Side-chain swaps in a minibinder against a DUF6795 protein

The starting design is a 63-residue minibinder that lays two helices against its target, a DUF6795 domain-containing protein from Simiduia, or possibly one domain of it.

Target: MAKANLFSSVKGVLTLSGSPLAGATINRSVRWRDEEHTDSTTTDKDGRFEFPAIMSSGSIPRLPAEFNAFQSMTVDHDGSQVLIWETVKAESEENAELEGQPMVLTCELSEASRFEHLLLNSIETRCRW

Starting design: NKLYLIIRTIRRMIQVLIEFREFLERVIRNGGDDEDEEKIAYDINYYRRRFPLNFRQLQYLLQ

Folding the sequences together gives this model.
């Protein structure tokens, strides 16, 4: 059974105004077809965080349909959620979000979000890779 | 090539619209009588967020 990779594994560093932000909660969400998966993690003393890959519960459909896994990550900060990552994963393989590059991110809360345009997807993000 | 990427992006947008239509049809079939008003609002917001992401990519590819 072929399972889809809905959200590739992530290693990151979270900063606020250039300084590591320790103890921050990062919320992750992905929705694909009728599946929704959420998890969260907390940054360590150096602002580091990790997420494992999220795999689909169902199998990839055999029909010629496009892959649309809708991803987001937010950080709980000062009573609000700040978006650091939002995109469509357009292929079901690990690291397809960044065209095969591992998701090793540096995310800065003090910067405004921006769009990064790749071949298959545009990413709204506060992260760099 | 670029035309292929444009076509794929359009296919993704079409798929989102079909899913949204099916969602709305389900809401209408339930007559708006739904213990999940909060869930319906959540799902509407979800579709609102999803469509612009693929459209942004299309705009980029057409420049």
């Amino acid at each position: 059974m072929a399972k889809a990779n809905l959200f590739s594994s992530v290693k990151g560093v979270l900063t606020l105004s250039g300084s590591p932000l320790a103890g921050a909660t990062i919320n992750r969400s992905v929705r694909w077809r009728d599946e929704e998966h959420t998890d969260s993690t907390t940054t360590d003393k150096d602002g580091r965080f990790e997420f494992p890959a999220i795999m689909s519960s169902g199998s990839i459909p055999r029909l010629p349909a496009e892959f649309n896994a809708f991803q987001s990550m937010t950080v709980d900060h000062d009573g609000s959620q700040v978006l650091i990552w939002e995109t469509v994963k357009a292929e079901s393989e690990e690291n397809a979000e960044l065209e095969g590059q591992p998701m090793v991110l540096t995310c800065e809360l003090s910067e405004a979000s921006r769009f990064e345009h790749l071949l298959l997807n545009s990413i709204e993000t506060r992260c760099r890779w | 090539n670029k035309l292929y990427l444009i076509i794929r992006t359009i296919r993704r947008m079409i798929q989102v619209l079909i899913e949204f239509r099916e969602f709305l049809e389900r809401v209408i079939r339930n007559g708006g009588d739904d213990e999940d008003e909060e869930k319906i609002a959540y799902d509407i917001n979800y579709y609102r967020r999803r469509f612009p992401l693929n459209f942004r990519q299309l705009q980029y590819l057409l420049q």

The first helix reaches the target's acidic E66 and E91 with arginines. The second runs from target R31 and E36, across the hydrophobic F70 and V88, to the loop around target L119. All structures and binding effects here are computed, not measured, and may be mistaken. Each variant is compared with the parent sequence, the best design so far. Swapped positions are always the binder's.

Problem. What follows from R to W at position 50 and N to L at position 54, both in the second helix?

Solution. The variant comes out ahead in the prediction and becomes the parent sequence. W50 keeps the arginine's contact with target F70 and adds R31. L54 trades a hydrogen bond to target N68 for contact with V88, while binder R12 now bonds to N68. Nonpolar side chains plausibly suit this patch, though neither swap is tested alone.

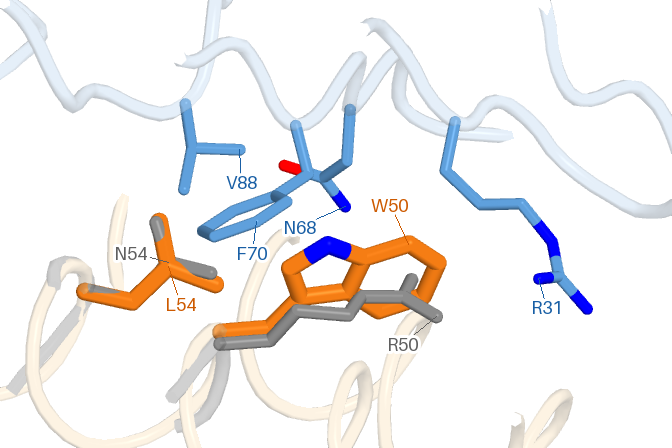
R to W at position 50 and N to L at position 54, with old side chains gray, new ones orange, and target R31, N68, F70 and V88 blue. Only one of the repeated predictions is pictured each time, with dashes for its possible hydrogen bonds; some don't hold up in repeat predictions, and the text doesn't count them.

Problem. How do R to Q at position 8 and R to A at position 12 affect the first helix's hold?

Solution. The variant ranks far worse, with no reliable placement on the target. R8 forms salt bridges with target E66 and E91, and R12 hydrogen-bonds to target N68 and the backbone of V88 and L120. Shorter, uncharged residues probably cannot replace that network.

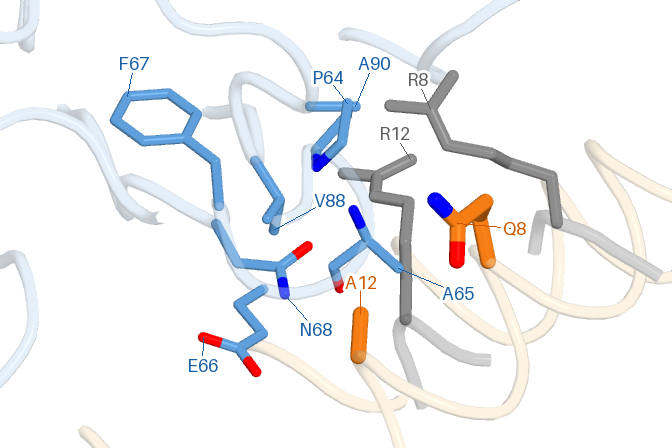
R to Q at position 8 and R to A at position 12, near target E66, N68, V88 and A90.

Problem. Consider D to N at position 43 with Q to H at position 57.

Solution. This is a better predicted binder, and both swaps carry forward. N43 hydrogen-bonds to target R31 in place of a salt bridge. H57 gives up some of glutamine's backbone bonds but keeps those to the target's L119 backbone and S122, and rests against S122 too. A polar ring may fit this loop well, though the credit cannot be divided.

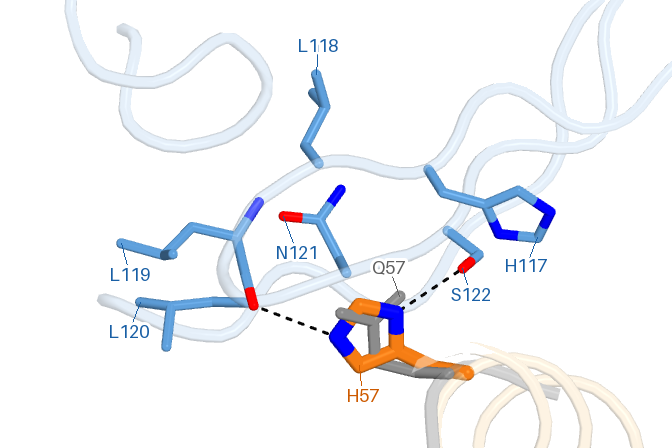
Q to H at position 57, beside target L118 through S122.

Problem. What about W to F at position 50 and H to F at position 57?

Solution. The variant falls far behind in the prediction. F50 still touches target F70, but F57 lies against target H117 and S122 without histidine's hydrogen bonds. Phenylalanine's ring has no polar atoms, a likely handicap at this loop.

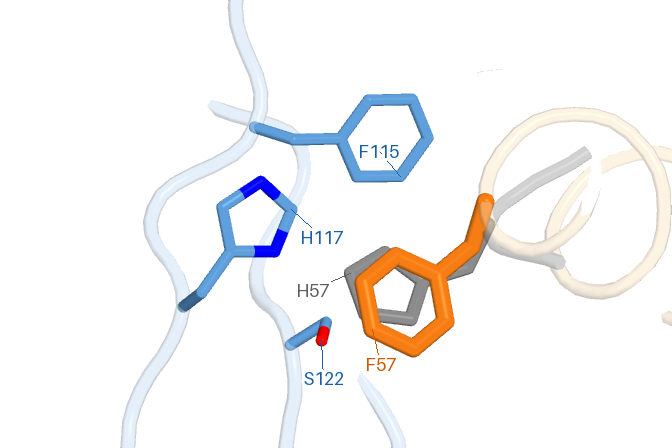
H to F at position 57, with the old binder overlaid on the new pose, near target F115, H117 and S122.

Problem. The first helix takes R to V at position 12 and V to S at position 16. What results?

Solution. Binding is far less likely, by the model. V12 touches target E66 and N68 but loses arginine's hydrogen bonds, and binder R8 loses its salt bridge to target E91. Position 16 has little contact either way, so suspicion falls on position 12.

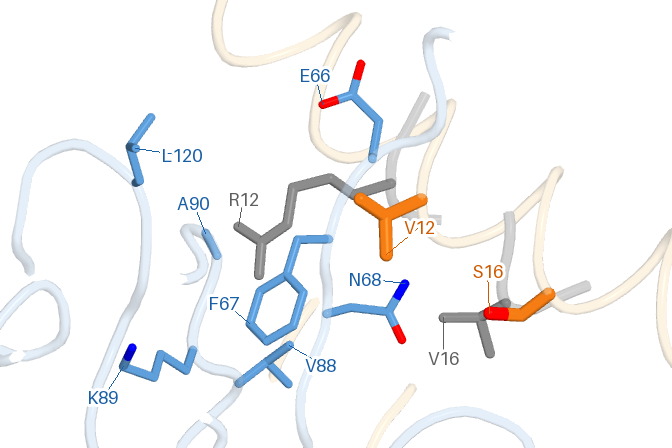
R to V at position 12 and V to S at position 16, near target E66, N68, V88 and L120.

Problem. How does Y to F at position 46 fare with L to Q at position 54?

Solution. It ranks worse. F46 meets target R31 and F70 just as tyrosine does, whereas Q54 only grazes target V88 and N121. Binder R12 also loses its bonds to target N68. A polar residue beside V88 seems the likelier cost.

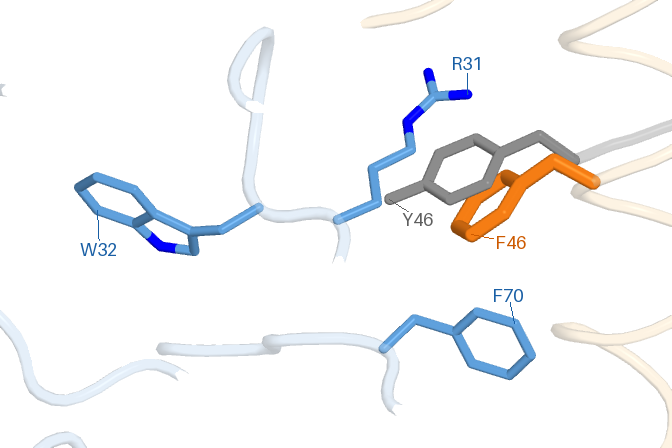
Y to F at position 46, beside target R31, W32 and F70.

Problem. Take Y to K at position 46 and H to F at position 57.

Solution. The result is a far poorer predicted binder. K46 leaves target R31 and F70, perhaps repelled by the arginine's like charge. F57 lies along target L119 through S122 but again forms no hydrogen bonds. Either loss could matter.

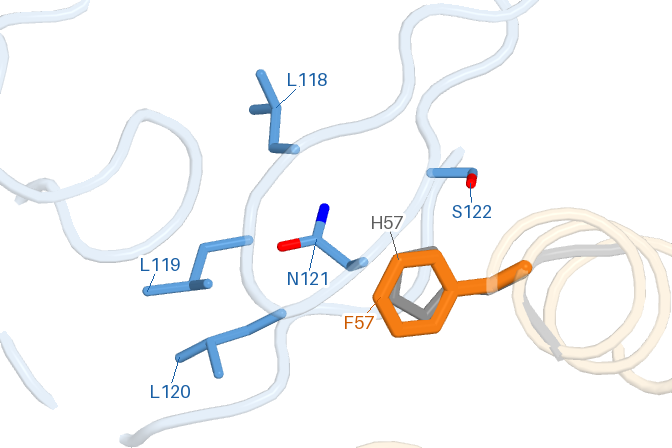
H to F at position 57, against target L118 through S122.

Problem. What do Y to D at position 46 and L to F at position 53 do?

Solution. The ranking is about level, so the parent sequence stays. D46 loses target F70 but forms a salt bridge with R31. The larger F53 also leaves target F70, keeping E86 through V88 and reaching F115, S122 and E124. Gains and losses may cancel.

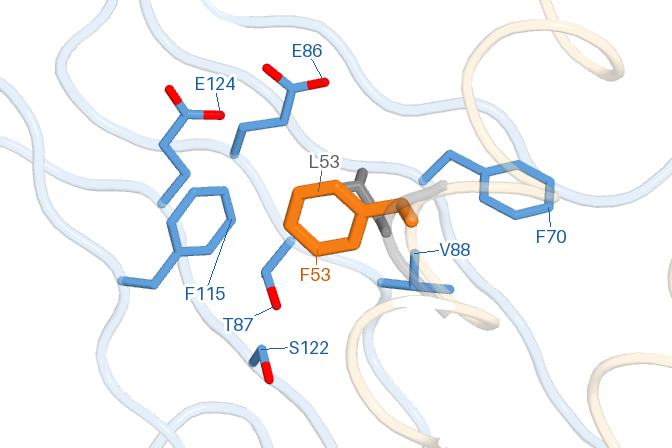
L to F at position 53, among target F70, E86, V88, F115 and E124.

Problem. Suppose the swaps are Y to F at position 46 and Y to N at position 60.

Solution. The prediction hardly moves, and neither is kept. F46 retains target R31 and F70, and N60 still touches target H117. The hydroxyl at 46 appears dispensable, which supports blaming Q54 for the earlier decline.

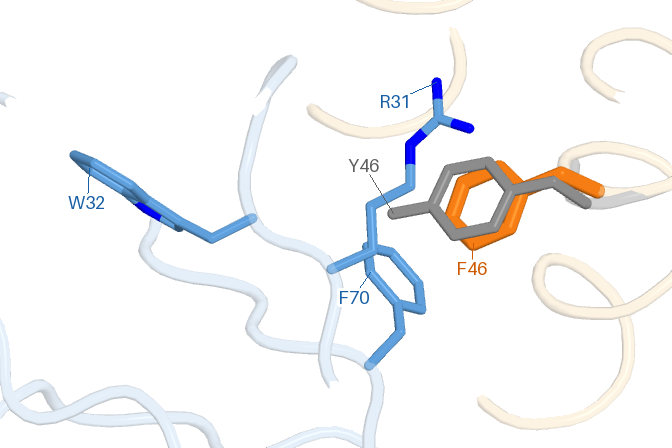
Y to F at position 46, next to target R31, W32 and F70.

Problem. What happens with R to S at position 8 and R to V at position 49?

Solution. The variant comes out far behind in the prediction, and the model cannot place it with confidence. The parent's R8 pairs with target E66 and E91, and its R49 with target E86. Removing charge partners from both helices is a plausible cause.

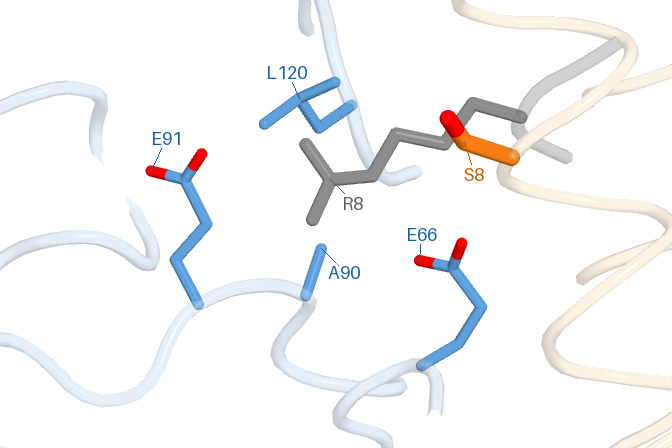
R to S at position 8, with the variant overlaid on the earlier pose, near target E66, A90 and E91.

Problem. How about W to S at position 50 with H to F at position 57?

Solution. It ranks far worse and finds no dependable pose. Serine is probably too small to cover target F70, and phenylalanine cannot supply histidine's bonds to target L119 and S122. F57 recurs in large declines, though never as a lone swap.

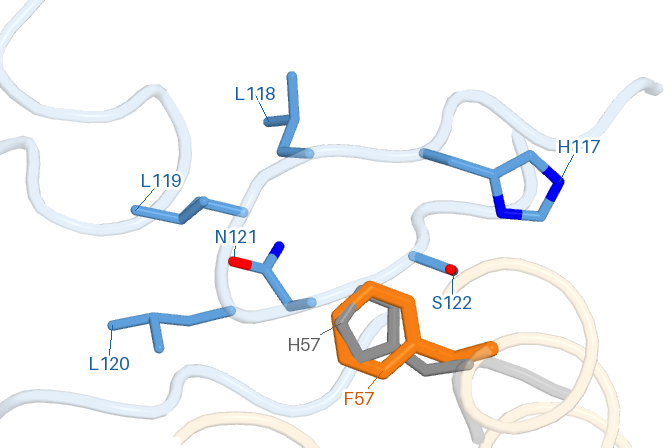
H to F at position 57, with the variant overlaid on the earlier pose, near target H117 through S122.

Problem. Consider R to V at position 12 with Q to N at position 15.

Solution. This variant is less likely to bind, by the model. V12 touches target A65 and N68 without arginine's hydrogen bonds, and binder R8 loses its salt bridge to target E66. N15 trades contact with E66 for a bond to the target's A65 backbone, apparently too little compensation.

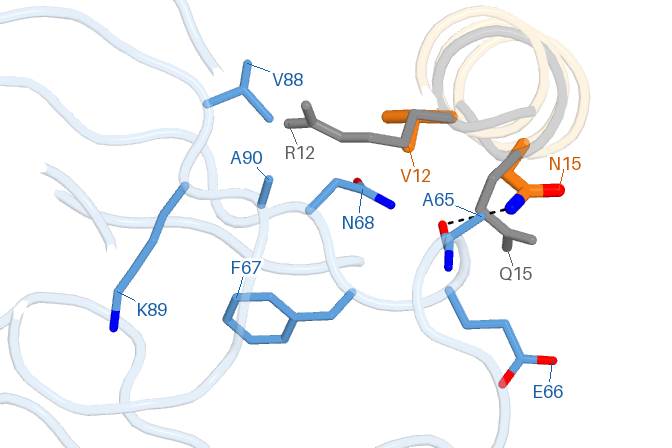
R to V at position 12 and Q to N at position 15, near target A65, E66 and N68.

Problem. What comes of Y to L at position 42 and L to M at position 53?

Solution. Predicted binding is about unchanged, and the parent sequence stands. L42 loses tyrosine's hydrogen bond to target E36, but binder Y46 takes over, possibly masking the loss. M53 shifts from target F70 and E86 through V88 to F115, another nonpolar partner.

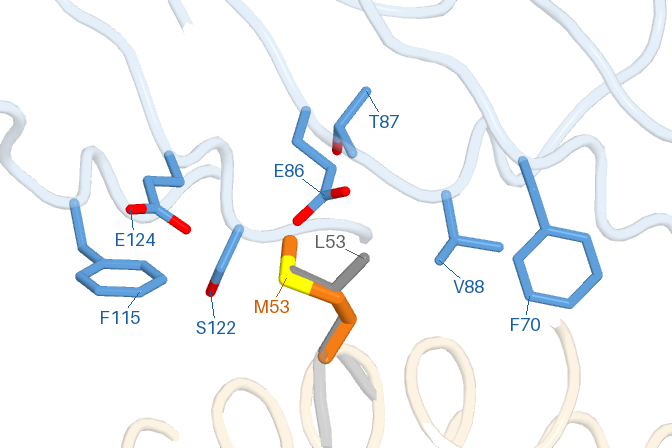
L to M at position 53, among target F70, V88 and F115.

Problem. The second helix takes P to E at position 52 and R to E at position 56. How does it rank?

Solution. It ranks better and becomes the parent sequence. Position 52 makes no lasting target contact before or after, while E56 keeps target F115 and adds H117. These contacts explain little. Removing a proline may steady the helix, but that is an inference.

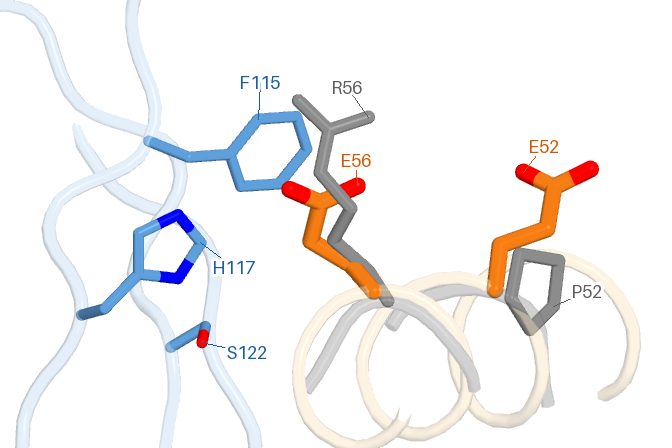
P to E at position 52 and R to E at position 56, near target F115, H117 and S122.

Problem. What is the effect of Q to F at position 15 and L to V at position 54?

Solution. The two designs are roughly tied in the prediction, so nothing carries forward. Old and new residues merely brush the target, at N68 for position 15 and V88 for position 54. Both positions seem peripheral in this pose.

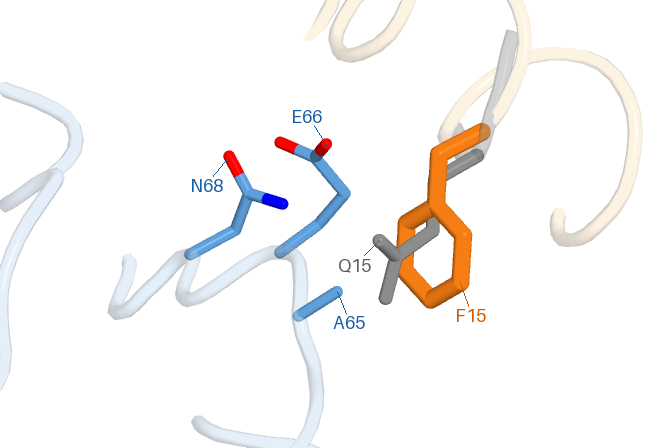
Q to F at position 15, near target A65, E66 and N68.

Problem. Take R to L at position 11 and W to R at position 50.

Solution. The variant ranks about the same and is not kept. L11 loses target E66. R50 covers target F70 and V88 as tryptophan does and hydrogen-bonds to N68, while binder R12 shifts to new target backbone partners. Position 50 may therefore need reach more than an aromatic ring.

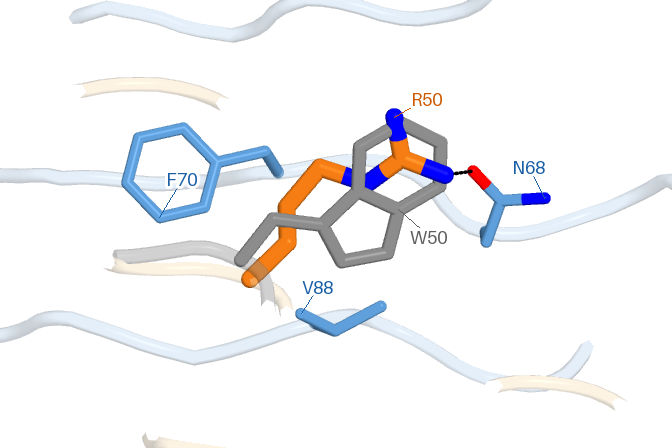
W to R at position 50, beside target N68, F70 and V88.

Problem. What about R to K at position 12 and R to F at position 49?

Solution. The variant is a poorer predicted binder. K12 keeps the charge and the bond to target N68, but exchanges backbone bonds at target V88 and L120 for one at F67. F49 touches target F70 yet loses the salt bridges to E86 and E124. Either could account for the decline.

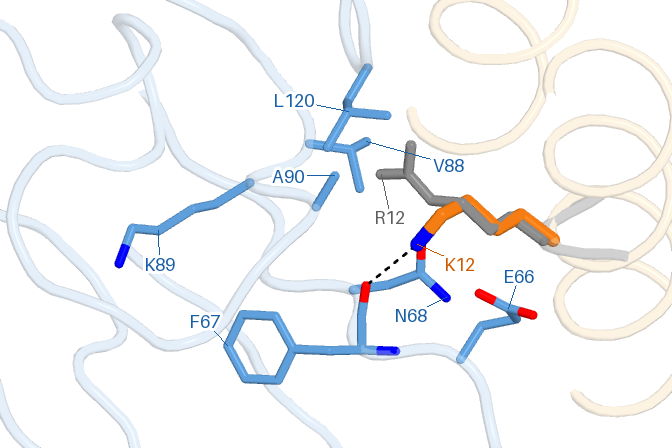
R to K at position 12, near target F67, N68, V88 and L120.

The best design overall carries N43, W50, E52, L54, E56 and H57. It comes out far ahead of the start in the prediction, with a confidently modelled interface.

Final design: NKLYLIIRTIRRMIQVLIEFREFLERVIRNGGDDEDEEKIAYNINYYRRWFELLFEHLQYLLQ

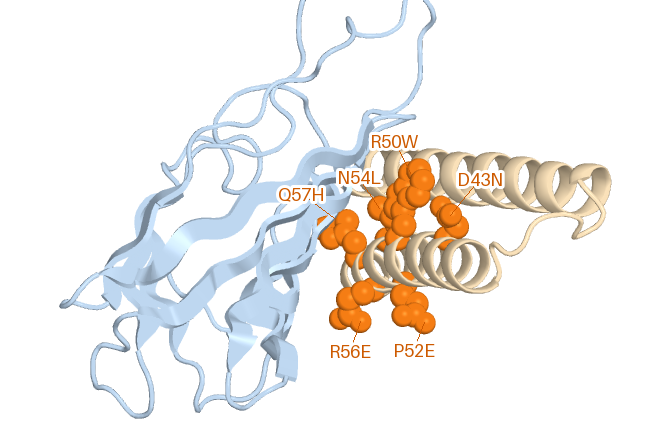
The final complex, with the target pale blue, the binder pale orange, and side chains that differ from the start as orange spheres.

The predictions favor arginine at binder positions 8 and 49, facing the target's glutamates, and at 12, bonding to target N68 and nearby backbone. They favor a polar residue such as histidine at 57 for the target's loop around L119, a large side chain at 50 over target F70, and a hydrophobic one at 53. N43, E52 and E56 accompany gains, though none is tested alone. Binder positions 11, 15, 42 and 60 look more tolerant. Since every variant pairs its swaps, the cautions are inferences too: avoid replacing the arginines at 8, 12 and 49, or placing phenylalanine at 57, lysine at 46 or glutamine at 54.